The binder covered a mostly helical patch on a DsbA family protein from Campylobacterales. Charged side chains lined this surface, alongside a small hydrophobic area and neighboring loops. The binder, an 80-residue miniprotein, laid a β-sheet across it.

Target sequence, possibly a single domain: MQTCDSETGLCSIASVGSKDVSLDIKKVELFYVGDPMCSWCWGMSEELKKIQEFCTKEGIKFNVVLGGLRIGGGDAWNDEFKGFLKNEWQNVHKRTNQKFVYSLFDLKEFNYDTLPACLSVYIVKKILKDKDDNGSTVLGFFSKIQEKFYAKGLDPTKLDFYHDICEEFDIDIDEFEKYFNSKEMKRELESDFALAGKLGARGMPSLIYVKENKIIDMSSGYRTYNDVLKMFSI

Starting binder: MTEEEALEYAEEFLEEHGLENYYFDRRLQGFIGKYFFVFKNEDDPDDEYIVFVIDEDDDEYYVGLVNLDGDLVELEEYER

Predicted structure:
């Protein structure tokens, strides 16, 4: 049974100063560990787009790994939990200027279950396994879930939520729905949770830098594109 | 299922797949009924697998093999 830290509730907010150490860019892989229903991951979405573009330009492999923030949900949709989430969304907005709408909190019932959103991104990773765009489409799909959930107040636990996103990214909706309803696909998603754990992610968002199968650096919590550039030298 | 039982299942799974030269290194964080183990090659400690063991109900469990790239290499169902 995984529990969230009730004192922080989500990933670290505090910015951590990077060391004055340049990473050799050659043969580096970057792993982004996130969940589409993590508010700080949404806060970081514009920075991640820039980071992924930088990775492509510099020959750094960029990987999206699903961390599973609240798999299965289970928290009562009461004033205490709503209050906690509202406060966190306001803090993310204040720090990042990302857009939030608060209509979700008008619902009388809602299970904050991040499994469907994680599963949807994993399915897209599987379908696009052979596409050579360095994770650009997967990240785009991930970001569109966040936009629809946070900025438009739509429910990512419902299959219908994904129809227009699949259309936008040329994902075959019949194949997507087959996997979305698949018990075996939920089991396969466990491989991403296993990888996130092996990479040492203790929260989301996390950025893990790997070279020659060894973790050479990592950051936890919100990071800007400029923070990532400081990790590398020309 | 206990951690000791899950580890035994993971070791049996590795033997069945010709990976008996991989030894248990550590357990990663997991939920009740979910076990994530790191196994290392005796001859090359940089060569690792993650083996997960998922307890579904009293009669069934699943074991999966994940490589260093995060790819699911094998997944098998078992009954007790």
């Amino acid at each position: 049974m995984q529990t969230c830290d009730s004192e922080t509730g989500l990933c670290s907010i505090a910015s951590v100063g990077s060391k004055d150490v340049s990473l050799d860019i050659k043969k580096v892989e970057l792993f982004y560990v996130g969940d589409p229903m993590c508010s700080w991951c949404w806060g970081m979405s514009e920075e991640l787009k820039k980071i992924q573009e930088f990775c492509t330009k510099e020959g750094i492999k960029f990987n999206v790994v699903l961390g599973g923030l609240r798999i299965g949900g289970g928290d009562a949709w009461n004033d205490e939990f709503k209050g906690f989430l509202k406060n966190e969304w306001q803090n993310v907005h204040k720090r990042t200027n990302q857009k939030f709408v608060y209509s979700l909190f008008d619902l009388k019932e809602f299970n904050y279950d991040t499994l469907p959103a994680c599963l949807s991104v994993y399915i897209v990773k599987k379908i696009l396994k052979d596409k050579d765009d360095n994770g650009s489409t997967v990240l785009g799909f991930f970001s569109k879930i966040q936009e629809k959930f946070y900025a438009k107040g739509l429910d990512p636990t419902k299959l219908d939520f994904y129809h227009d996103i699949c259309e936008e990214f040329d994902i075959d909706i019949d194949e997507f729905e087959k996997y979305f309803n698949s018990k075996e696909m939920k089991r396969e998603l466990e491989s991403d949770f296993a990888l996130a754990g092996k990479l040492g992610a203790r929260g989301m968002p996390s950025l893990i830098y790997v070279k020659e199968n060894k973790i050479i650096d990592m950051s936890s919590g919100y990071r800007t594109y400029n923070d990532v550039l400081k990790m590398f030298s020309i | 299922m206990t951690e000791e039982e899950a580890l035994e299942y993971a070791e049996e799974f590795l033997e069945e797949h010709g990976l008996e030269n991989y030894y248990f290194d550590r357990r990663l964080q997991g939920f009740i009924g979910k076990y994530f183990f790191v196994f290392k090659n005796e001859d090359d400690p940089d060569d690792e697998y993650i083996v997960f063991v998922i307890d579904e109900d009293d009669d069934e469990y699943y074991v999966g093999l994940v490589n260093l790239d995060g790819d699911l290499v094998e997944l098998e169902e078992y009954e007790r």

All structures and binding outcomes here were computed, and none was measured. Each mutant was compared with the parent sequence, meaning the best design up to that point. Every change was made in the binder.

## Mutant 1: K34H

Following K34H, the complex showed improved predicted binding. Lys34, on the binder's second strand, had formed a salt bridge with target Glu190, and histidine replaced this with a hydrogen bond. Nearby, binder Phe31 gained contact with target Gly68 and Phe193. The shorter side chain may have let that loop settle against the target while keeping a polar partner for the glutamate. K34H became part of the parent sequence.

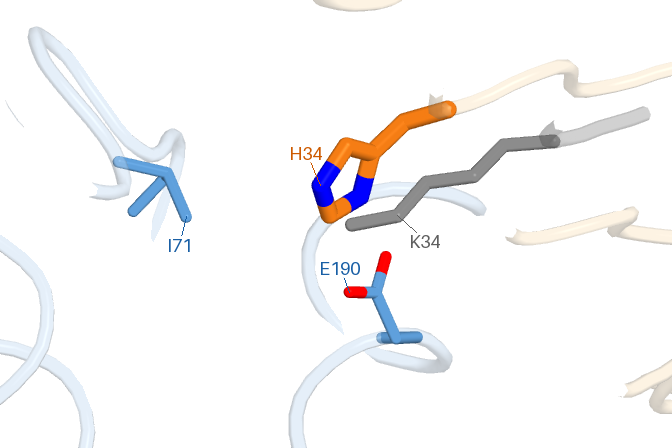
K34H near target Ile71 and Glu190, with the old side chain in gray, the new one in orange and target residues in blue. These views use one predicted model apiece and draw its polar contacts as dashes; the description keeps to bonds found in a majority of the models.

## Mutant 2: I54F

Checked in silico, I54F looked like a major downgrade. Ile54, on the binder's third strand, had rested against target Glu190. With phenylalanine there, no reliable bound arrangement emerged. A rigid ring may have been too bulky for the space, although there were no trustworthy new contacts to confirm that.

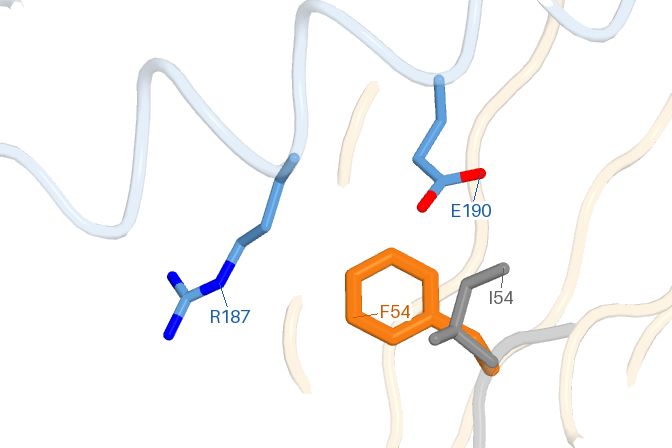
I54F beside target Arg187 and Glu190.

## Mutant 3: E56R

The E56R variant was predicted to engage the target far less strongly than the parent sequence did. Binder Glu56, also on the third strand, had made salt bridges with target Lys183 and Arg187. The mutant could not be placed with confidence. Reversing the charge presumably turned attraction to this positive patch into repulsion.

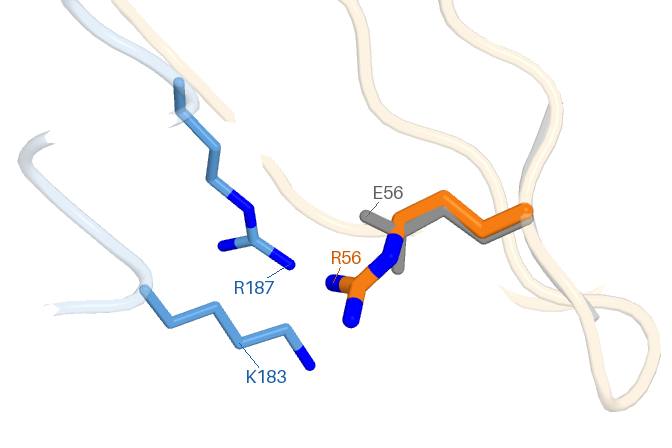
E56R, laid onto the parent's pose, with target Lys183 and Arg187.

## Mutant 4: Q29N + F31W + Y62F

Computational scoring placed Q29N + F31W + Y62F about level with the parent sequence. In the binder's loop, Gln29 had only grazed target Ala201 and Arg202, and asparagine made no lasting contact. Trp31 kept the phenylalanine's contacts with target Ile71 and Phe193 but lost Gly68. On the fourth strand, Phe62 lay against target Arg187 as tyrosine had, and also reached Glu190, while binder Phe52 picked up target Ser191.

Both aromatic swaps seemed tolerable, though gains and losses could have canceled. None of the changes was kept.

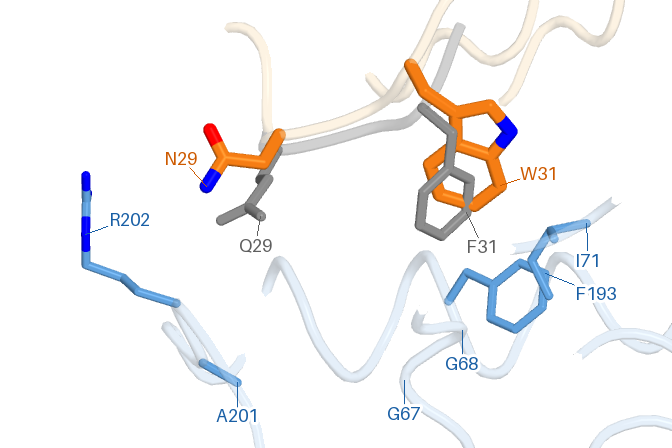
F31W and Q29N with target Gly68, Ile71, Phe193, Ala201 and Arg202.

## Mutant 5: I50N

Following I50N, predicted binding was severely impaired. Ile50, on the binder's third strand, had nestled against target Ala194 and Lys198, and the mutant had no convincing docked position. Alanine's methyl group and lysine's hydrocarbon stem suit a greasy neighbor. Asparagine probably brought a polar amide into a spot that offered little to replace its hydrogen bonds with water.

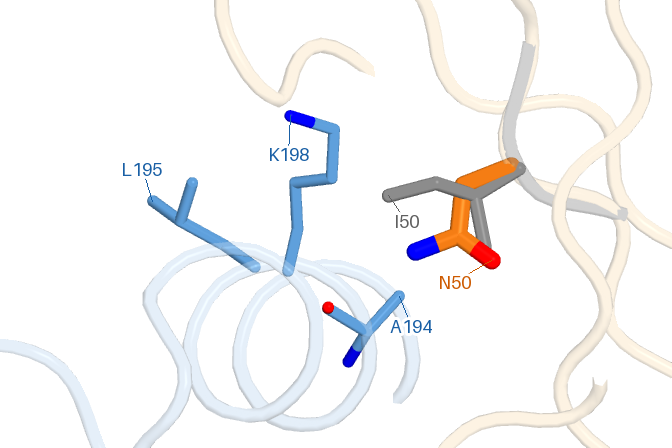
I50N, superimposed on the parent's pose, near target Ala194, Leu195 and Lys198.

## Mutant 6: L72A

In the calculations, L72A came out as a large step down. Leu72, in a binder loop, had leaned on target Glu188, and with alanine the binding mode became uncertain. Even glutamate has nonpolar carbons that a leucine can cover. Trimming the side chain to a methyl group may have removed that cover or weakened support for the loop.

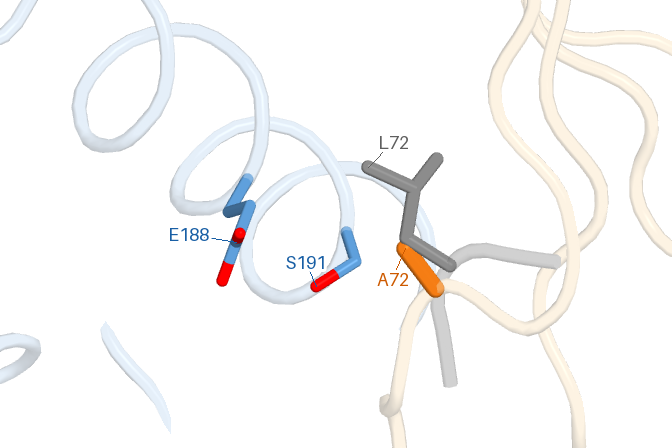
L72A beside target Glu188 and Ser191.

## Mutant 7: Q29K + F31W + H34R

The Q29K + F31W + H34R variant was expected to bind less strongly than the parent sequence. Binder Lys29 found no stable partner, and Trp31 touched target Gly68 but lost Ile71 and Phe193. Arg34 exchanged histidine's hydrogen bond for a salt bridge with target Glu190.

As with the original Lys34, a long positive side chain coincided with poorer contact between binder position 31 and target Phe193. That suggested a trade-off, but the three changes could not be separated.

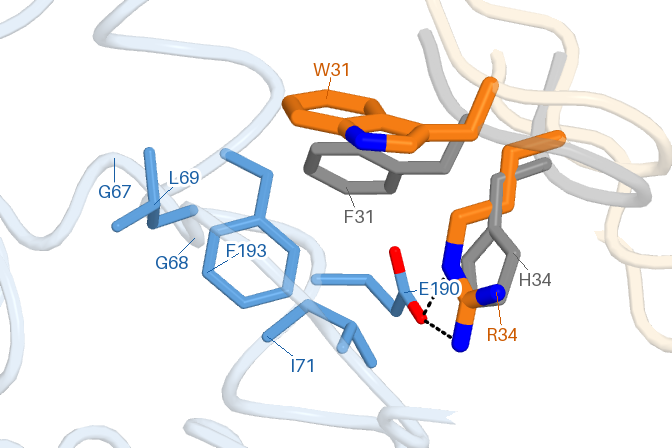
F31W and H34R with target Gly68, Ile71, Glu190 and Phe193.

## Mutant 8: F36L

Modeling put F36L far below the parent sequence. Phe36, on the binder's second strand, had covered target Phe193 and Ala194, whereas leucine reached only Ala194. Binder Phe31 also shifted, leaving target Gly68, Ile71 and Phe193 for Gly67, Ala201 and Arg202.

Both binder positions had thus let go of the target's phenylalanine. Hydrophobicity alone was apparently insufficient at position 36, where the ring's size and shape seemed to organize the surrounding contacts.

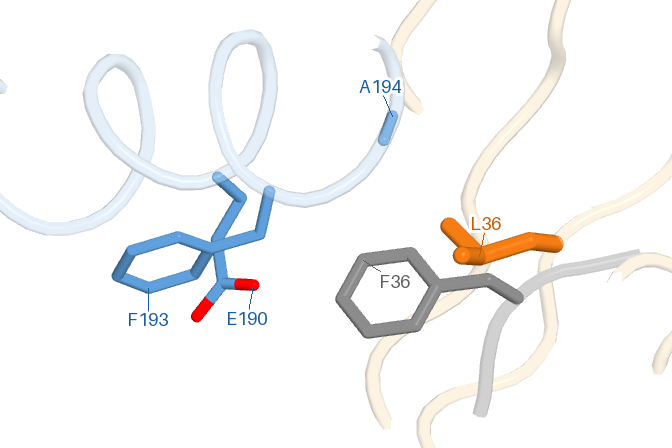
F36L near target Glu190, Phe193 and Ala194.

## Mutant 9: I50P + E56L + L72M

With I50P + E56L + L72M, modeled binding fell sharply. The original residues had contacted target Ala194 and Lys198 (binder Ile50), Lys183 and Arg187 (Glu56), and Glu188 (Leu72). The mutant yielded no credible complex. Proline could have disrupted the strand, and leucine could not form salt bridges, but the blame could not be assigned to any one change.

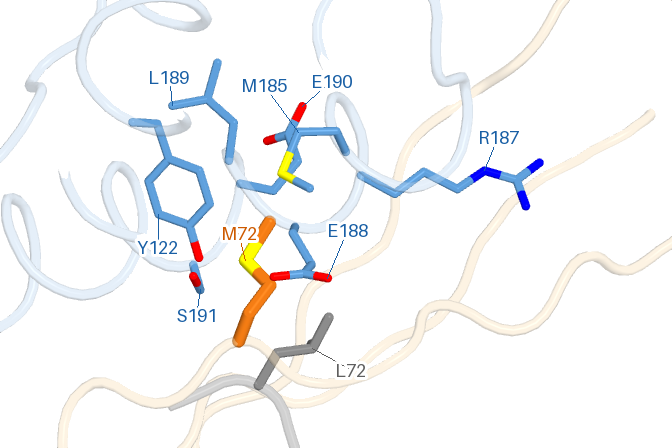
L72M, overlaid on the parent's pose, near target Arg187, Glu188 and Ser191.

## Mutant 10: F31Q + I54L + Y62F

Tested computationally, F31Q + I54L + Y62F looked like a downgrade. Binder Gln31 held on to target Ile71 but lost Gly68 and Phe193. Leu54 kept the contact with target Glu190 and added Arg187, which Phe62 also continued to touch. Elsewhere, binder Glu77 lost its salt bridge with that arginine. Either the missing ring at position 31 or the lost charge pair could have contributed.

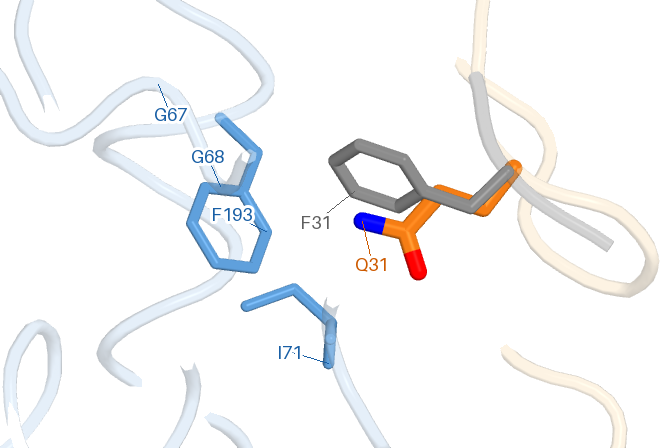
F31Q with target Gly67, Gly68, Ile71 and Phe193.

## Mutant 11: F31N + I54Y + V66Y

The F31N + I54Y + V66Y variant had a much weaker predicted hold on the target than the parent sequence, and its placement was unresolved. It put a small polar residue where binder Phe31 had met target Gly68, Ile71 and Phe193. It also put large rings where Ile54 had met target Glu190 and Val66, on the fourth strand, had met Ser191. Crowding at position 54 would fit the I54F result, though it was not isolated here.

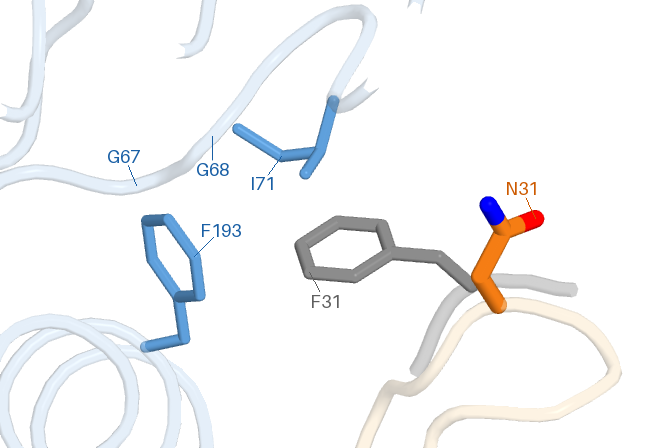
F31N, laid onto the parent's pose, with target Gly68, Ile71 and Phe193.

## Mutant 12: L28N + F52Y + I54N

The computed ranking left L28N + F52Y + I54N far behind the parent sequence. Binder Leu28 had reached from its loop to target Gly197 and Lys198, while Phe52 and Ile54 on the third strand had both touched Glu190. No dependable pose was found. Each change added polarity to a nonpolar contact, so together they may have made the surface too costly to bury.

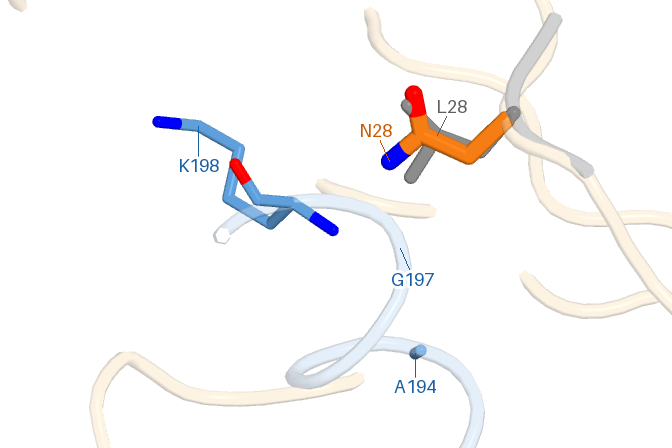
L28N, superimposed on the parent's pose, near target Ala194, Gly197 and Lys198.

## Mutant 13: F31P + E56K + L72M

Following F31P + E56K + L72M, predicted binding was greatly reduced. Binder Pro31 still touched target Gly68, Ile71 and Phe193. Lys56, however, lost the salt bridges to target Lys183 and Arg187 and found no consistent partner. Met72 only brushed target Arg187 and Glu188, where leucine had sat against Glu188. The charge reversal was a plausible cause, given E56R, but the other changes may have mattered too.

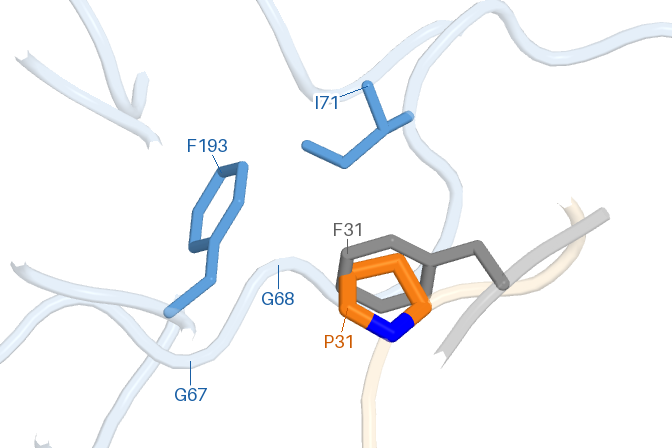
F31P with target Gly67, Gly68, Ile71 and Phe193.

## Mutant 14: F31W + F52L + Y62F

Checked in silico, F31W + F52L + Y62F looked like a major upgrade. Binder Trp31 contacted target Ile71 and Phe193, giving up Gly68. Leu52 kept the contact with target Glu190, and Phe62 kept the one with Arg187. A new hydrogen bond linked the backbone of binder Gly70 to target Ser191.

F31W and Y62F had made little difference in mutant 4, hinting that a smaller residue at position 52 let the sheet seat better. That mutant also carried Q29N, however, and F52L was never tried alone. All three changes joined K34H in the parent sequence.

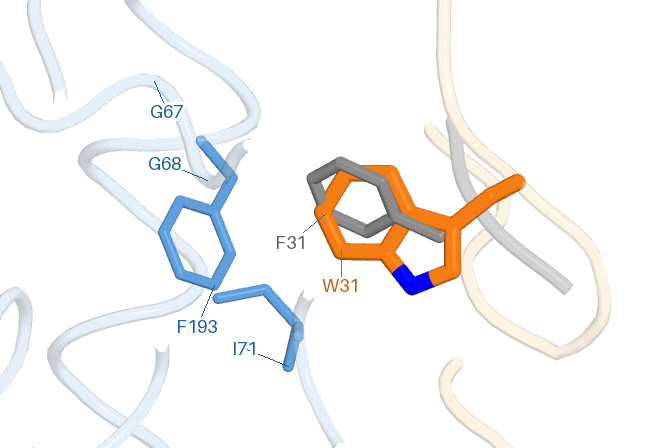
F31W with target Gly67, Gly68, Ile71 and Phe193.

## Mutant 15: E60D

The E60D variant was predicted to engage the target about as strongly as the parent sequence did. Glu60, on the binder's fourth strand, had formed a salt bridge with target Lys183, which the shorter aspartate did not sustain. That pairing seemed dispensable, perhaps because binder Glu56 already served the same lysine. The change was not kept.

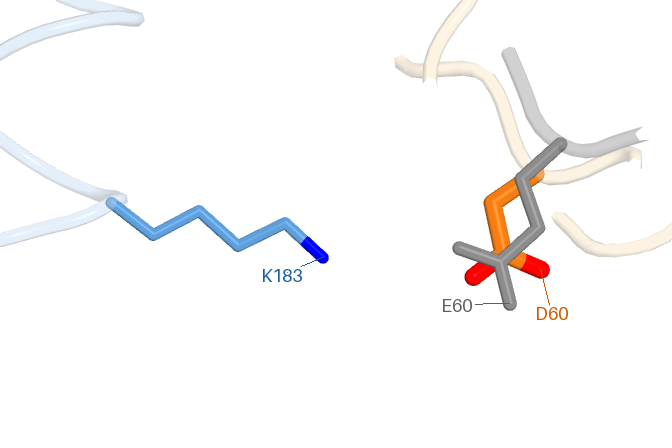
E60D beside target Lys183.

## What the predictions favored

The best design was mutant 14, carrying F31W + K34H + F52L + Y62F relative to the start. Its predicted binding was far better than the starting binder's, and its interface was modeled with confidence.

Final binder: MTEEEALEYAEEFLEEHGLENYYFDRRLQGWIGHYFFVFKNEDDPDDEYIVLVIDEDDDEYFVGLVNLDGDLVELEEYER

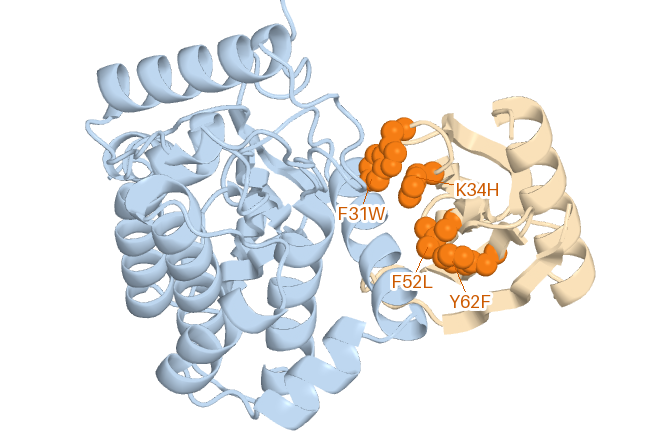
The whole final complex, with the target in pale blue, the binder in pale orange and side chains that differ from the start as orange spheres.

The predictions favored aromatic cover for target Phe193, supplied by binder Phe36 and a ring at position 31. They also favored aliphatic side chains along the helix: binder Ile50 against target Ala194 and Lys198, and Leu72 against Glu188. Around target Glu190, the preferred combination was binder His34 as a hydrogen-bond partner, with Leu52 and Ile54 as compact nonpolar neighbors. Binder Leu28, Phe62 and Val66 completed the surface, though none was tested alone.

The target's positive residues were best met with acids, most clearly binder Glu56 facing Lys183 and Arg187. Binder Glu48 and Glu77 also paired with target Lys198 and Arg187, respectively. The changes to avoid, by these predictions, were a positive charge at binder position 56, a ring at 54, a polar side chain at 50, and smaller side chains at 36 or 72.